# Designing a minibinder for a translational machinery component

Our target is a translational machinery component from Agaricomycetes.

Target sequence: MDKSLSTRAEIYAVYVKSTRTNTITTLTRPNGNPVRTLTGGNLGFKGGNRSSYEAGYKCAVEIFKALEEEMKKTTEPKWQLYLNGFGQGREAIQKALMATEGQVVKPNLIRVTDKTPIKIGGTRAQKRKRR

Starting minibinder: QELTFDLSEDNLDIMLLLFFFVAGNGSFGPSDLRELLKSVESEDFPFSNFSDEIIEYLEEMAEDNEGDEEIARLIRRLIRVIRKQQ

The predicted pose of the binder on its target:
Amino acid sequence: MDKSLSTRAEIYAVYVKSTRTNTITTLTRPNGNPVRTLTGGNLGFKGGNRSSYEAGYKCAVEIFKALEEEMKKTTEPKWQLYLNGFGQGREAIQKALMATEGQVVKPNLIRVTDKTPIKIGGTRAQKRKRR
Amino acid sequence: QELTFDLSEDNLDIMLLLFFFVAGNGSFGPSDLRELLKSVESEDFPFSNFSDEIIEYLEEMAEDNEGDEEIARLIRRLIRVIRKQQ
């Protein structure tokens, strides 16, 4: 029997990529394997509506449901959230997390990270507000 | 550069609100700031593990909004309240 001690937290991850044209949510298991990837298109939104707030919100709710099901498989599951991009899905995930739809998973959230690239060339002059 | 907040059970909701405000793209108005201030000022729980980096982000936001006196004032008030709770 292998006696090596390996202590690994049961930490799931949700990645939300919000572009001008789409919202993509991905759930991964603690080992890094993807469980589910959802997009506006997967959920029935067409054309320009795939990047809409409504599409992003539905992606968020559905990925939280998937996370909920995965967390039932562990004793004290935790998760972390990664955000990338400033599409409407970013606001949608925030609202869904703070709403009723996020209440089951929210207490187990231990870290949130913004991975959005914020500048090219390394100067503040590249920083822009959204309209 | 990545902005990361570690969350605790005591401060989860307010830390998330602050995270989304700080990590936002500047899409907010005075009513959004007043609601955030109300939440922070409620003082239902102490702040935990706030870094000077977060204050620096808020100071940059105040500078970016100097053209709107009300927004800049509200952001600076937010900075003051957070500092008092550290």
């Amino acid at each position: 029997m292998d006696k090596s001690l390996s202590t690994r937290a049961e930490i799931y991850a949700v990645y939300v990529k919000s572009t001008r044209t789409n919202t993509i949510t991905t759930l991964t298991r603690p080992n890094g394997n993807p469980v589910r990837t959802l997009t506006g298109g997967n959920l029935g939104f067409k054309g320009g509506n795939r990047s809409s707030y409504e599409a992003g919100y539905k992606c968020a709710v559905e990925i939280f449901k998937a996370l909920e099901e995965e967390m039932k498989k562990t004793t004290e599951p935790k998760w972390q959230l990664y955000l990338n991009g400033f599409g409407q899905g970013r606001e949608a995930i925030q609202k869904a997390l703070m709403a009723t739809e996020g209440q089951v998973v929210k207490p187990n959230l231990i870290r949130v990270t913004d991975k959005t690239p914020i500048k090219i060339g390394g100067t503040r002059a590249q920083k822009r507000k959204r309209r | 550069q990545e902005l990361t907040f570690d969350l605790s059970e005591d401060n989860l909701d307010i830390m998330l609100l602050l995270f989304f405000f700080v990590a936002g793209n500047g899409s907010f108005g005075p009513s959004d700031l007043r609601e955030l201030l109300k939440s922070v000022e409620s003082e239902d729980f102490p702040f935990s593990n706030f870094s000077d980096e977060i204050i620096e982000y808020l100071e940059e936001m105040a500078e970016d909004n100097e053209g709107d006196e009300e927004i800049a004032r509200l952001i600076r008030r937010l900075i003051r309240v957070i500092r008092k709770q550290q």

Every structure and binding effect we discuss is a prediction, and none has been measured.

## Round 1

We begin with F5->M + A23->T. On the binder's strand, F5 makes a backbone hydrogen bond with target V112. In its first helix, A23's backbone bonds to target R90.

The variant outperforms the start in silico and becomes the parent, the design we mutate next. Both bonds survive, and T23 adds another to R90 and rests against target D114, while binder L12 loses target P107. Threonine's hydroxyl plausibly suits this polar spot, though M5 may contribute too.

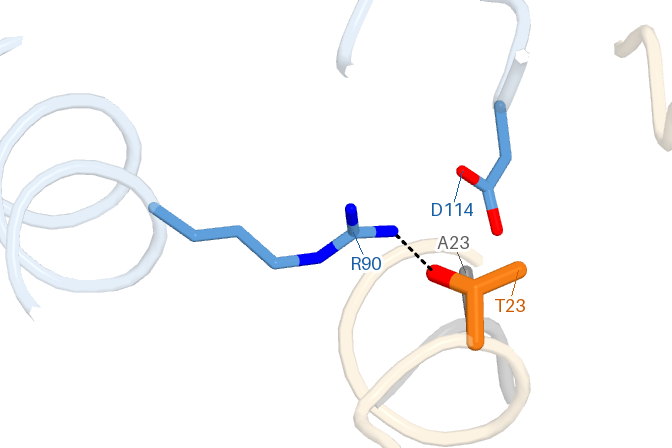
A23->T beside target R90 and D114, with the old side chain gray, the new one orange and target residues blue. Each close-up shows one of several predicted models, with close polar atoms joined by dashes; the discussion ignores those that don't recur across predictions.

## Round 2

Next is L3->K + L16->N + F19->I + F20->M. L3 pairs with target D114 through the backbone. In the first helix, L16 lies against target L97, M98, K106 and L109, F19 against V112, T113 and D114, and F20 against L83 and Q94.

The predicted loss is large, with no reliable placement on the target. Losing two rings and making a leucine polar probably undermines the hydrophobic face.

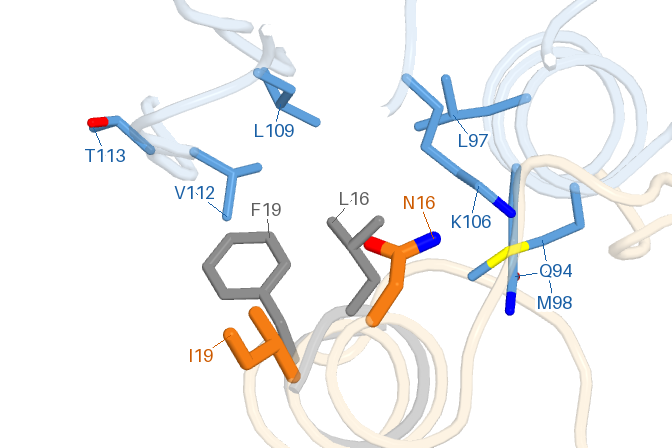
L16->N + F19->I laid onto the parent's pose, near target L97, M98, L109 and V112.

## Round 3

Now take E2->P + G29->T + Y57->R. E2, just before the strand, touches target T113 and forms a salt bridge with K115. The other two have no lasting target contact.

This ranks better, so all three carry forward. The pose shifts, P2 merely grazes target D114, and binder D13 gains target M98, while T29 and R57 stay off the interface. The salt bridge seems dispensable, but the contacts leave the gain unexplained.

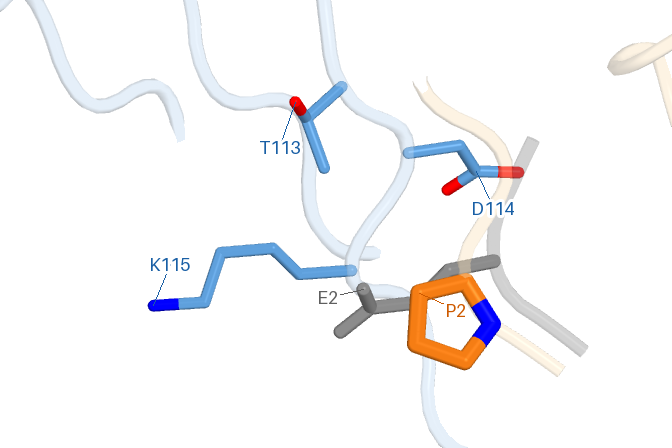
E2->P near target T113, D114 and K115.

## Round 4

Consider D13->H + F19->I + F20->Y + E60->D. In the first helix, D13 touches target M98 and pairs with K106, F19 covers V112 through D114, and F20 meets Q94. In the third, E60 makes a salt bridge with target R124.

The design ranks far worse, and its binding mode is uncertain. Removing a negative charge and a ring from the first helix could both hurt.

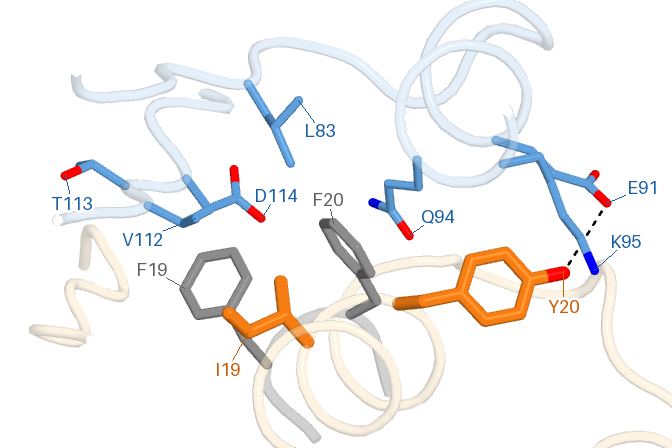
F19->I + F20->Y among target L83, Q94, V112 and D114.

## Round 5

Here we try P2->V + F20->Y. P2 brushes target D114, and F20 sits against Q94.

The pair underperforms the parent in silico. Y20 reaches target L83 and hydrogen-bonds to R90's backbone, while V2 only skims T113 through K115. Binder L12 gains target L109, but L16 loses K106. Perhaps the new bond cannot repay burying a hydroxyl, or proline's rigidity is missed.

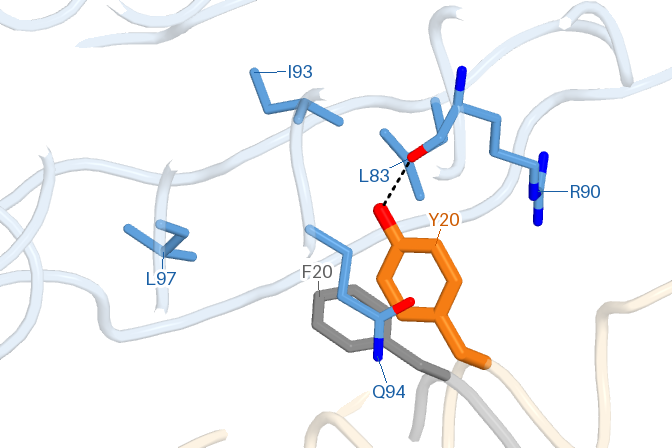
F20->Y near target L83, R90 and Q94.

## Round 6

Our mutations are D13->E + M61->L. D13 contacts target M98 and K106, while M61, in the third helix, makes no regular target contact.

We get a predicted loss. E13 keeps the K106 salt bridge but gives up M98, and L61 remains uninvolved. Aspartate's shorter reach may fit better, though L61 could be altering the binder's own packing.

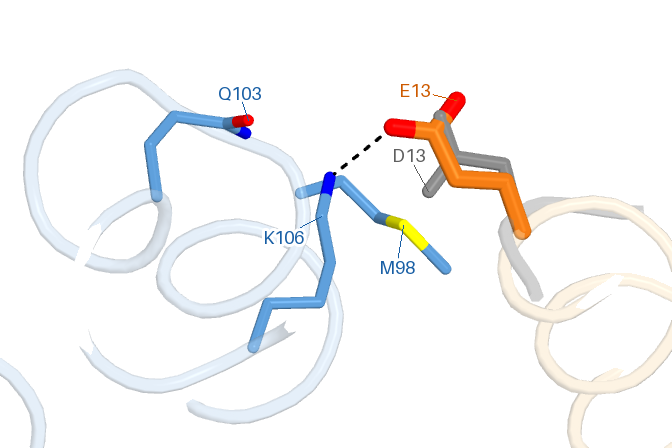
D13->E beside target M98 and K106.

## Round 7

We turn to L3->N + N25->L + E60->D. L3 bonds to target D114's backbone, N25 in a loop touches F86, and E60 pairs with R124.

This variant ranks far below the parent. N3 and L25 preserve their contacts, but the shorter D60 loses R124. That may contribute, as may asparagine's poor strand-forming tendency.

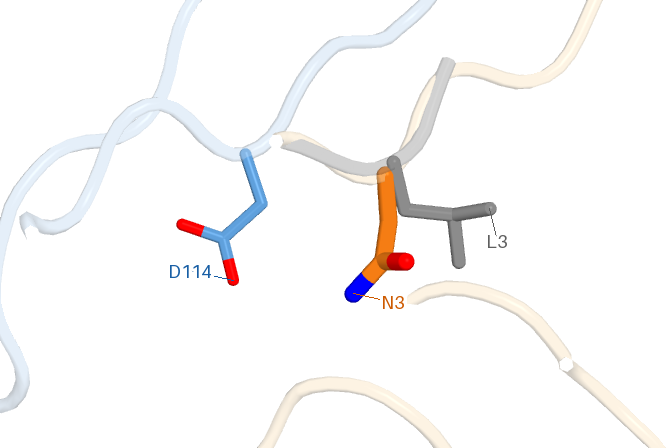
L3->N beside target D114.

## Round 8

Next comes F19->K + G24->W. F19 lies across target V112 through D114, and G24, just past the first helix, lightly touches F86.

The result is a large predicted loss, without a dependable pose. Lysine probably brings charge into a nonpolar contact, and tryptophan may crowd a turn suited to glycine.

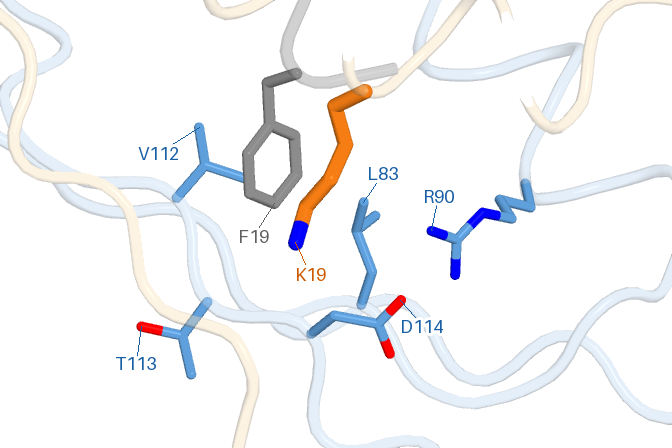
F19->K amid target L83, R90, V112 and D114.

## Round 9

Now we have L7->M + F19->Y + E60->W + D64->E. L7, just after the strand, contacts target L109 through V112 and bonds to I110's backbone. F19 covers V112 through D114, and both acids pair with target R124.

The combination ranks worse. M7 loses target R111, and Y19 bonds to D114's backbone but packs only against V112. Both R124 bridges vanish, with E64 just brushing target K127, and binder T23 stops leaning on D114. The new bond likely cannot offset so much lost contact.

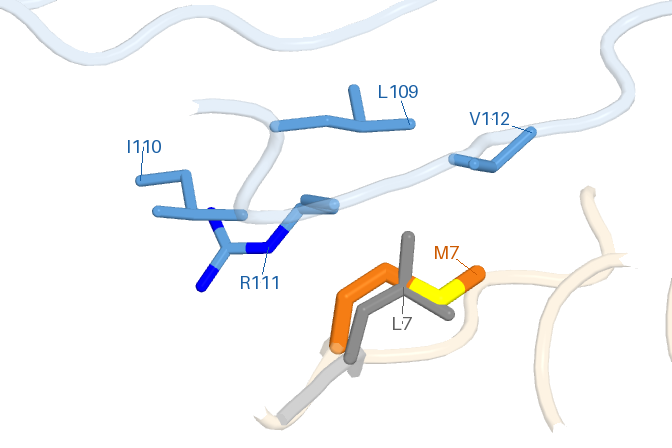
L7->M along target L109 through V112.

## Round 10

Take L3->M + L7->F + F19->L. L3 and L7 make backbone bonds to target D114 and I110, and both L7 and F19 touch V112.

In silico this underperforms badly, and no clear complex emerges. All three remain hydrophobic, which suggests that shape matters: a ring may crowd position 7, while leucine may underfill position 19.

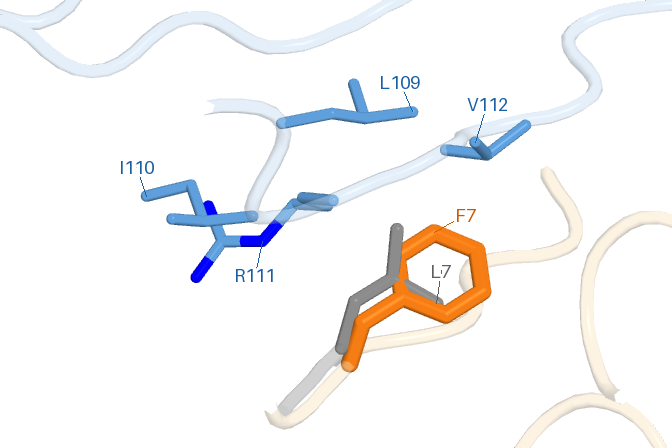
L7->F beside target L109 through V112.

## Round 11

Here the mutations are L3->F + S8->T + S51->A + E56->F. Only L3 consistently engages the target, through its backbone bond to D114.

We see a predicted gain, and this becomes the parent. F3 keeps the bond, its neighbour T4 now packs against target T113, and the other three stay out of contact. Phenylalanine may steady the strand and A51 the third helix, but we cannot separate their effects.

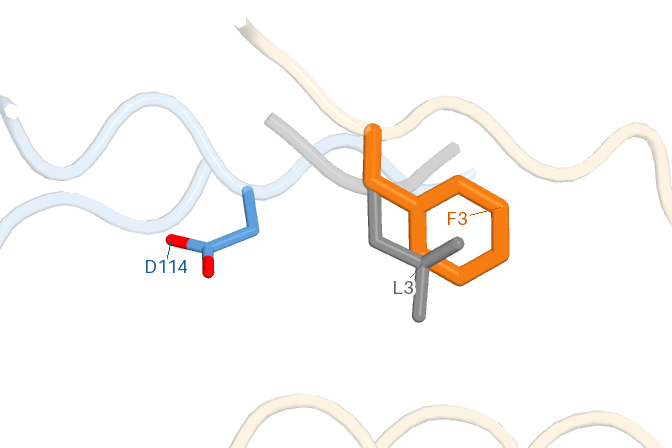
L3->F next to target D114.

## Round 12

We move to Q1->L + F3->Q + L16->W + F19->Y. Q1 grazes target I118, F3 pairs with D114, L16 nestles among L97, M98, K106 and L109, and F19 spans V112 through D114.

The ranking is far worse, with the binder's position unresolved. Y19 still allowed a pose in round 9, so the bulky W16 or polar Q3 is the likelier suspect.

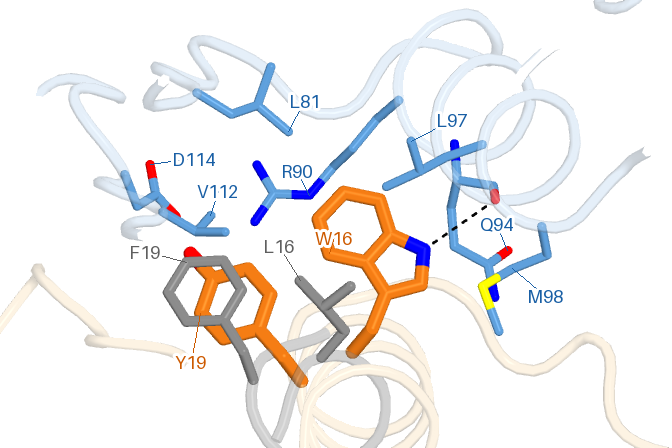
L16->W + F19->Y near target L97, M98, V112 and D114.

## Round 13

Consider F3->Q + D13->W + F19->I + F20->N. F3 bonds to target D114, D13 meets M98 and K106, and F19 and F20 cover V112 through D114, L83 and Q94.

The predicted loss is steep, and no trustworthy pose results. Stripping away three phenylalanines and a salt bridge probably leaves too little to anchor the binder.

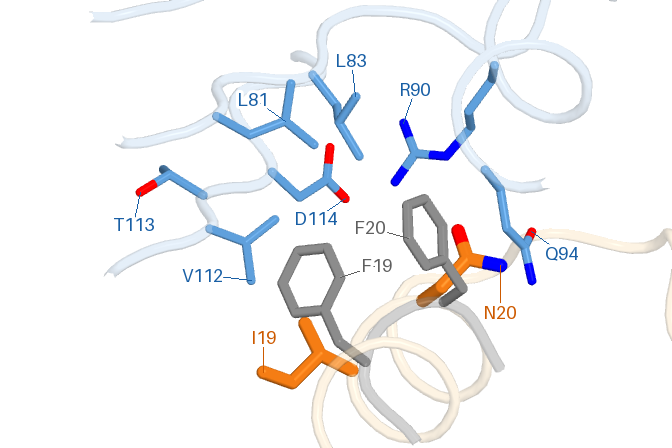
F20->N + F19->I laid onto the parent's pose, near target L83, Q94, V112 and D114.

## Round 14

Next is M5->L + L7->P + L16->M + N65->I. M5 and L7 bond to the backbone of target V112 and I110, L16 occupies the patch around L97, and N65 has no persistent target contact.

This greatly underperforms the parent in silico. L5 keeps its bond and I65 stays clear, but P7, lacking an amide hydrogen, loses the I110 bond, along with target L109 and V112. M16 trades target L97 and K106 for V112, and binder T4, L17 and T23 also lose contacts. Proline likely disrupts the strand pairing.

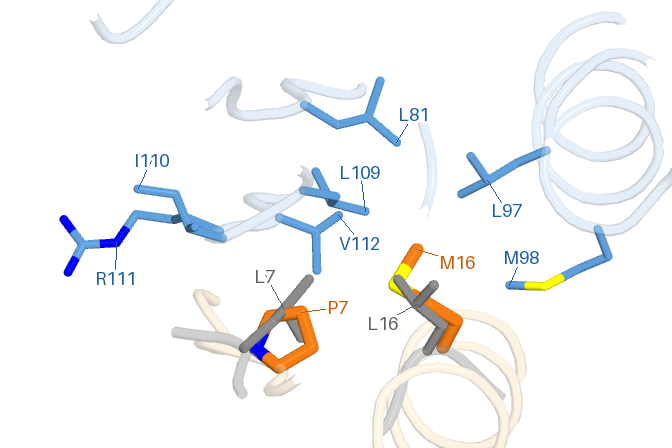
L16->M + L7->P near target L97, M98, I110 and V112.

## Round 15

Now try L12->G + D32->E. L12, in the first helix, leans on target K106, while D32, in the second, makes no sustained target contact.

The variant ranks worse. G12 loses its contact, E32 only brushes target K95, and binder L7 slips from R111 and V112. Glycine may loosen the helix and withdraw support from L7.

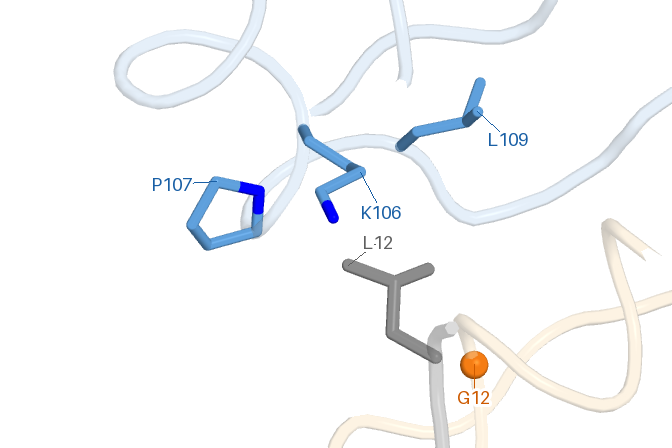
L12->G near target K106, P107 and L109.

## Round 16

We take D13->L + L33->I. D13 touches target M98 and pairs with K106, while L33, in the second helix, is off the interface.

The outcome is a predicted loss. L13 retains M98 but cannot form the salt bridge, and I33 stays uninvolved. Binder F19 gains target L83, but L7 loses R111 and L16 loses K106. The missing charge is a plausible cause, though I33 may share responsibility.

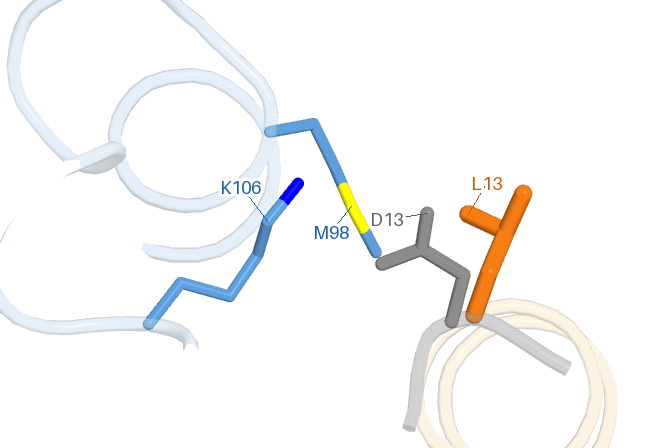
D13->L beside target M98 and K106.

## What this target wants

The best design comes from round 11 and carries the mutations of rounds 1, 3 and 11. It ranks far better than the start, with a confidently predicted interface.

Final sequence: QPFTMDLTEDNLDIMLLLFFFVTGNGSFTPSDLRELLKSVESEDFPFSNFADEIIFRLEEMAEDNEGDEEIARLIRRLIRVIRKQQ

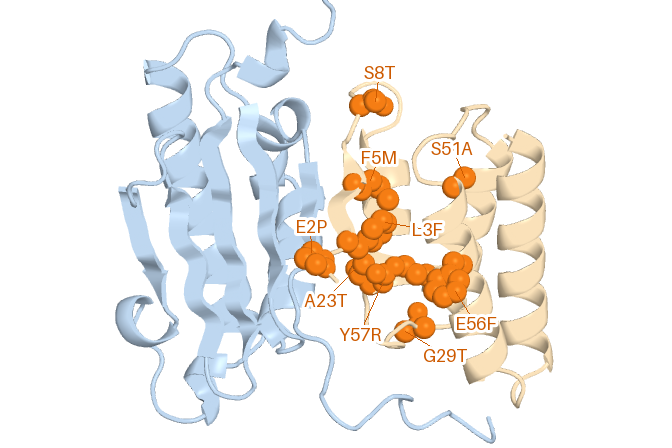
The final complex, with the target pale blue, the binder pale orange and side chains that differ from the start as orange spheres.

The predictions favor a binder strand whose F3, M5 and adjoining L7 pair through the backbone with target D114, V112 and I110. Between them, T4 hydrogen-bonds to target T113 and D6 forms a salt bridge with R111.

They also favor a closely fitted hydrophobic helix, with leucines at 12, 16 and 17 around target L97, M98 and K106, and phenylalanines at 19 and 20 over V112 and L83. Small polar residues flank it: D13 for target K106, T23 for R90 and N25 beside F86.

Since mutations always came in groups, the warnings are inferences. Avoid proline at binder position 7, glycine at 12, polar residues at 3, and changes of size or polarity at 13, 16 and 20. Above all, keep F19: every variant that replaces it ranks lower.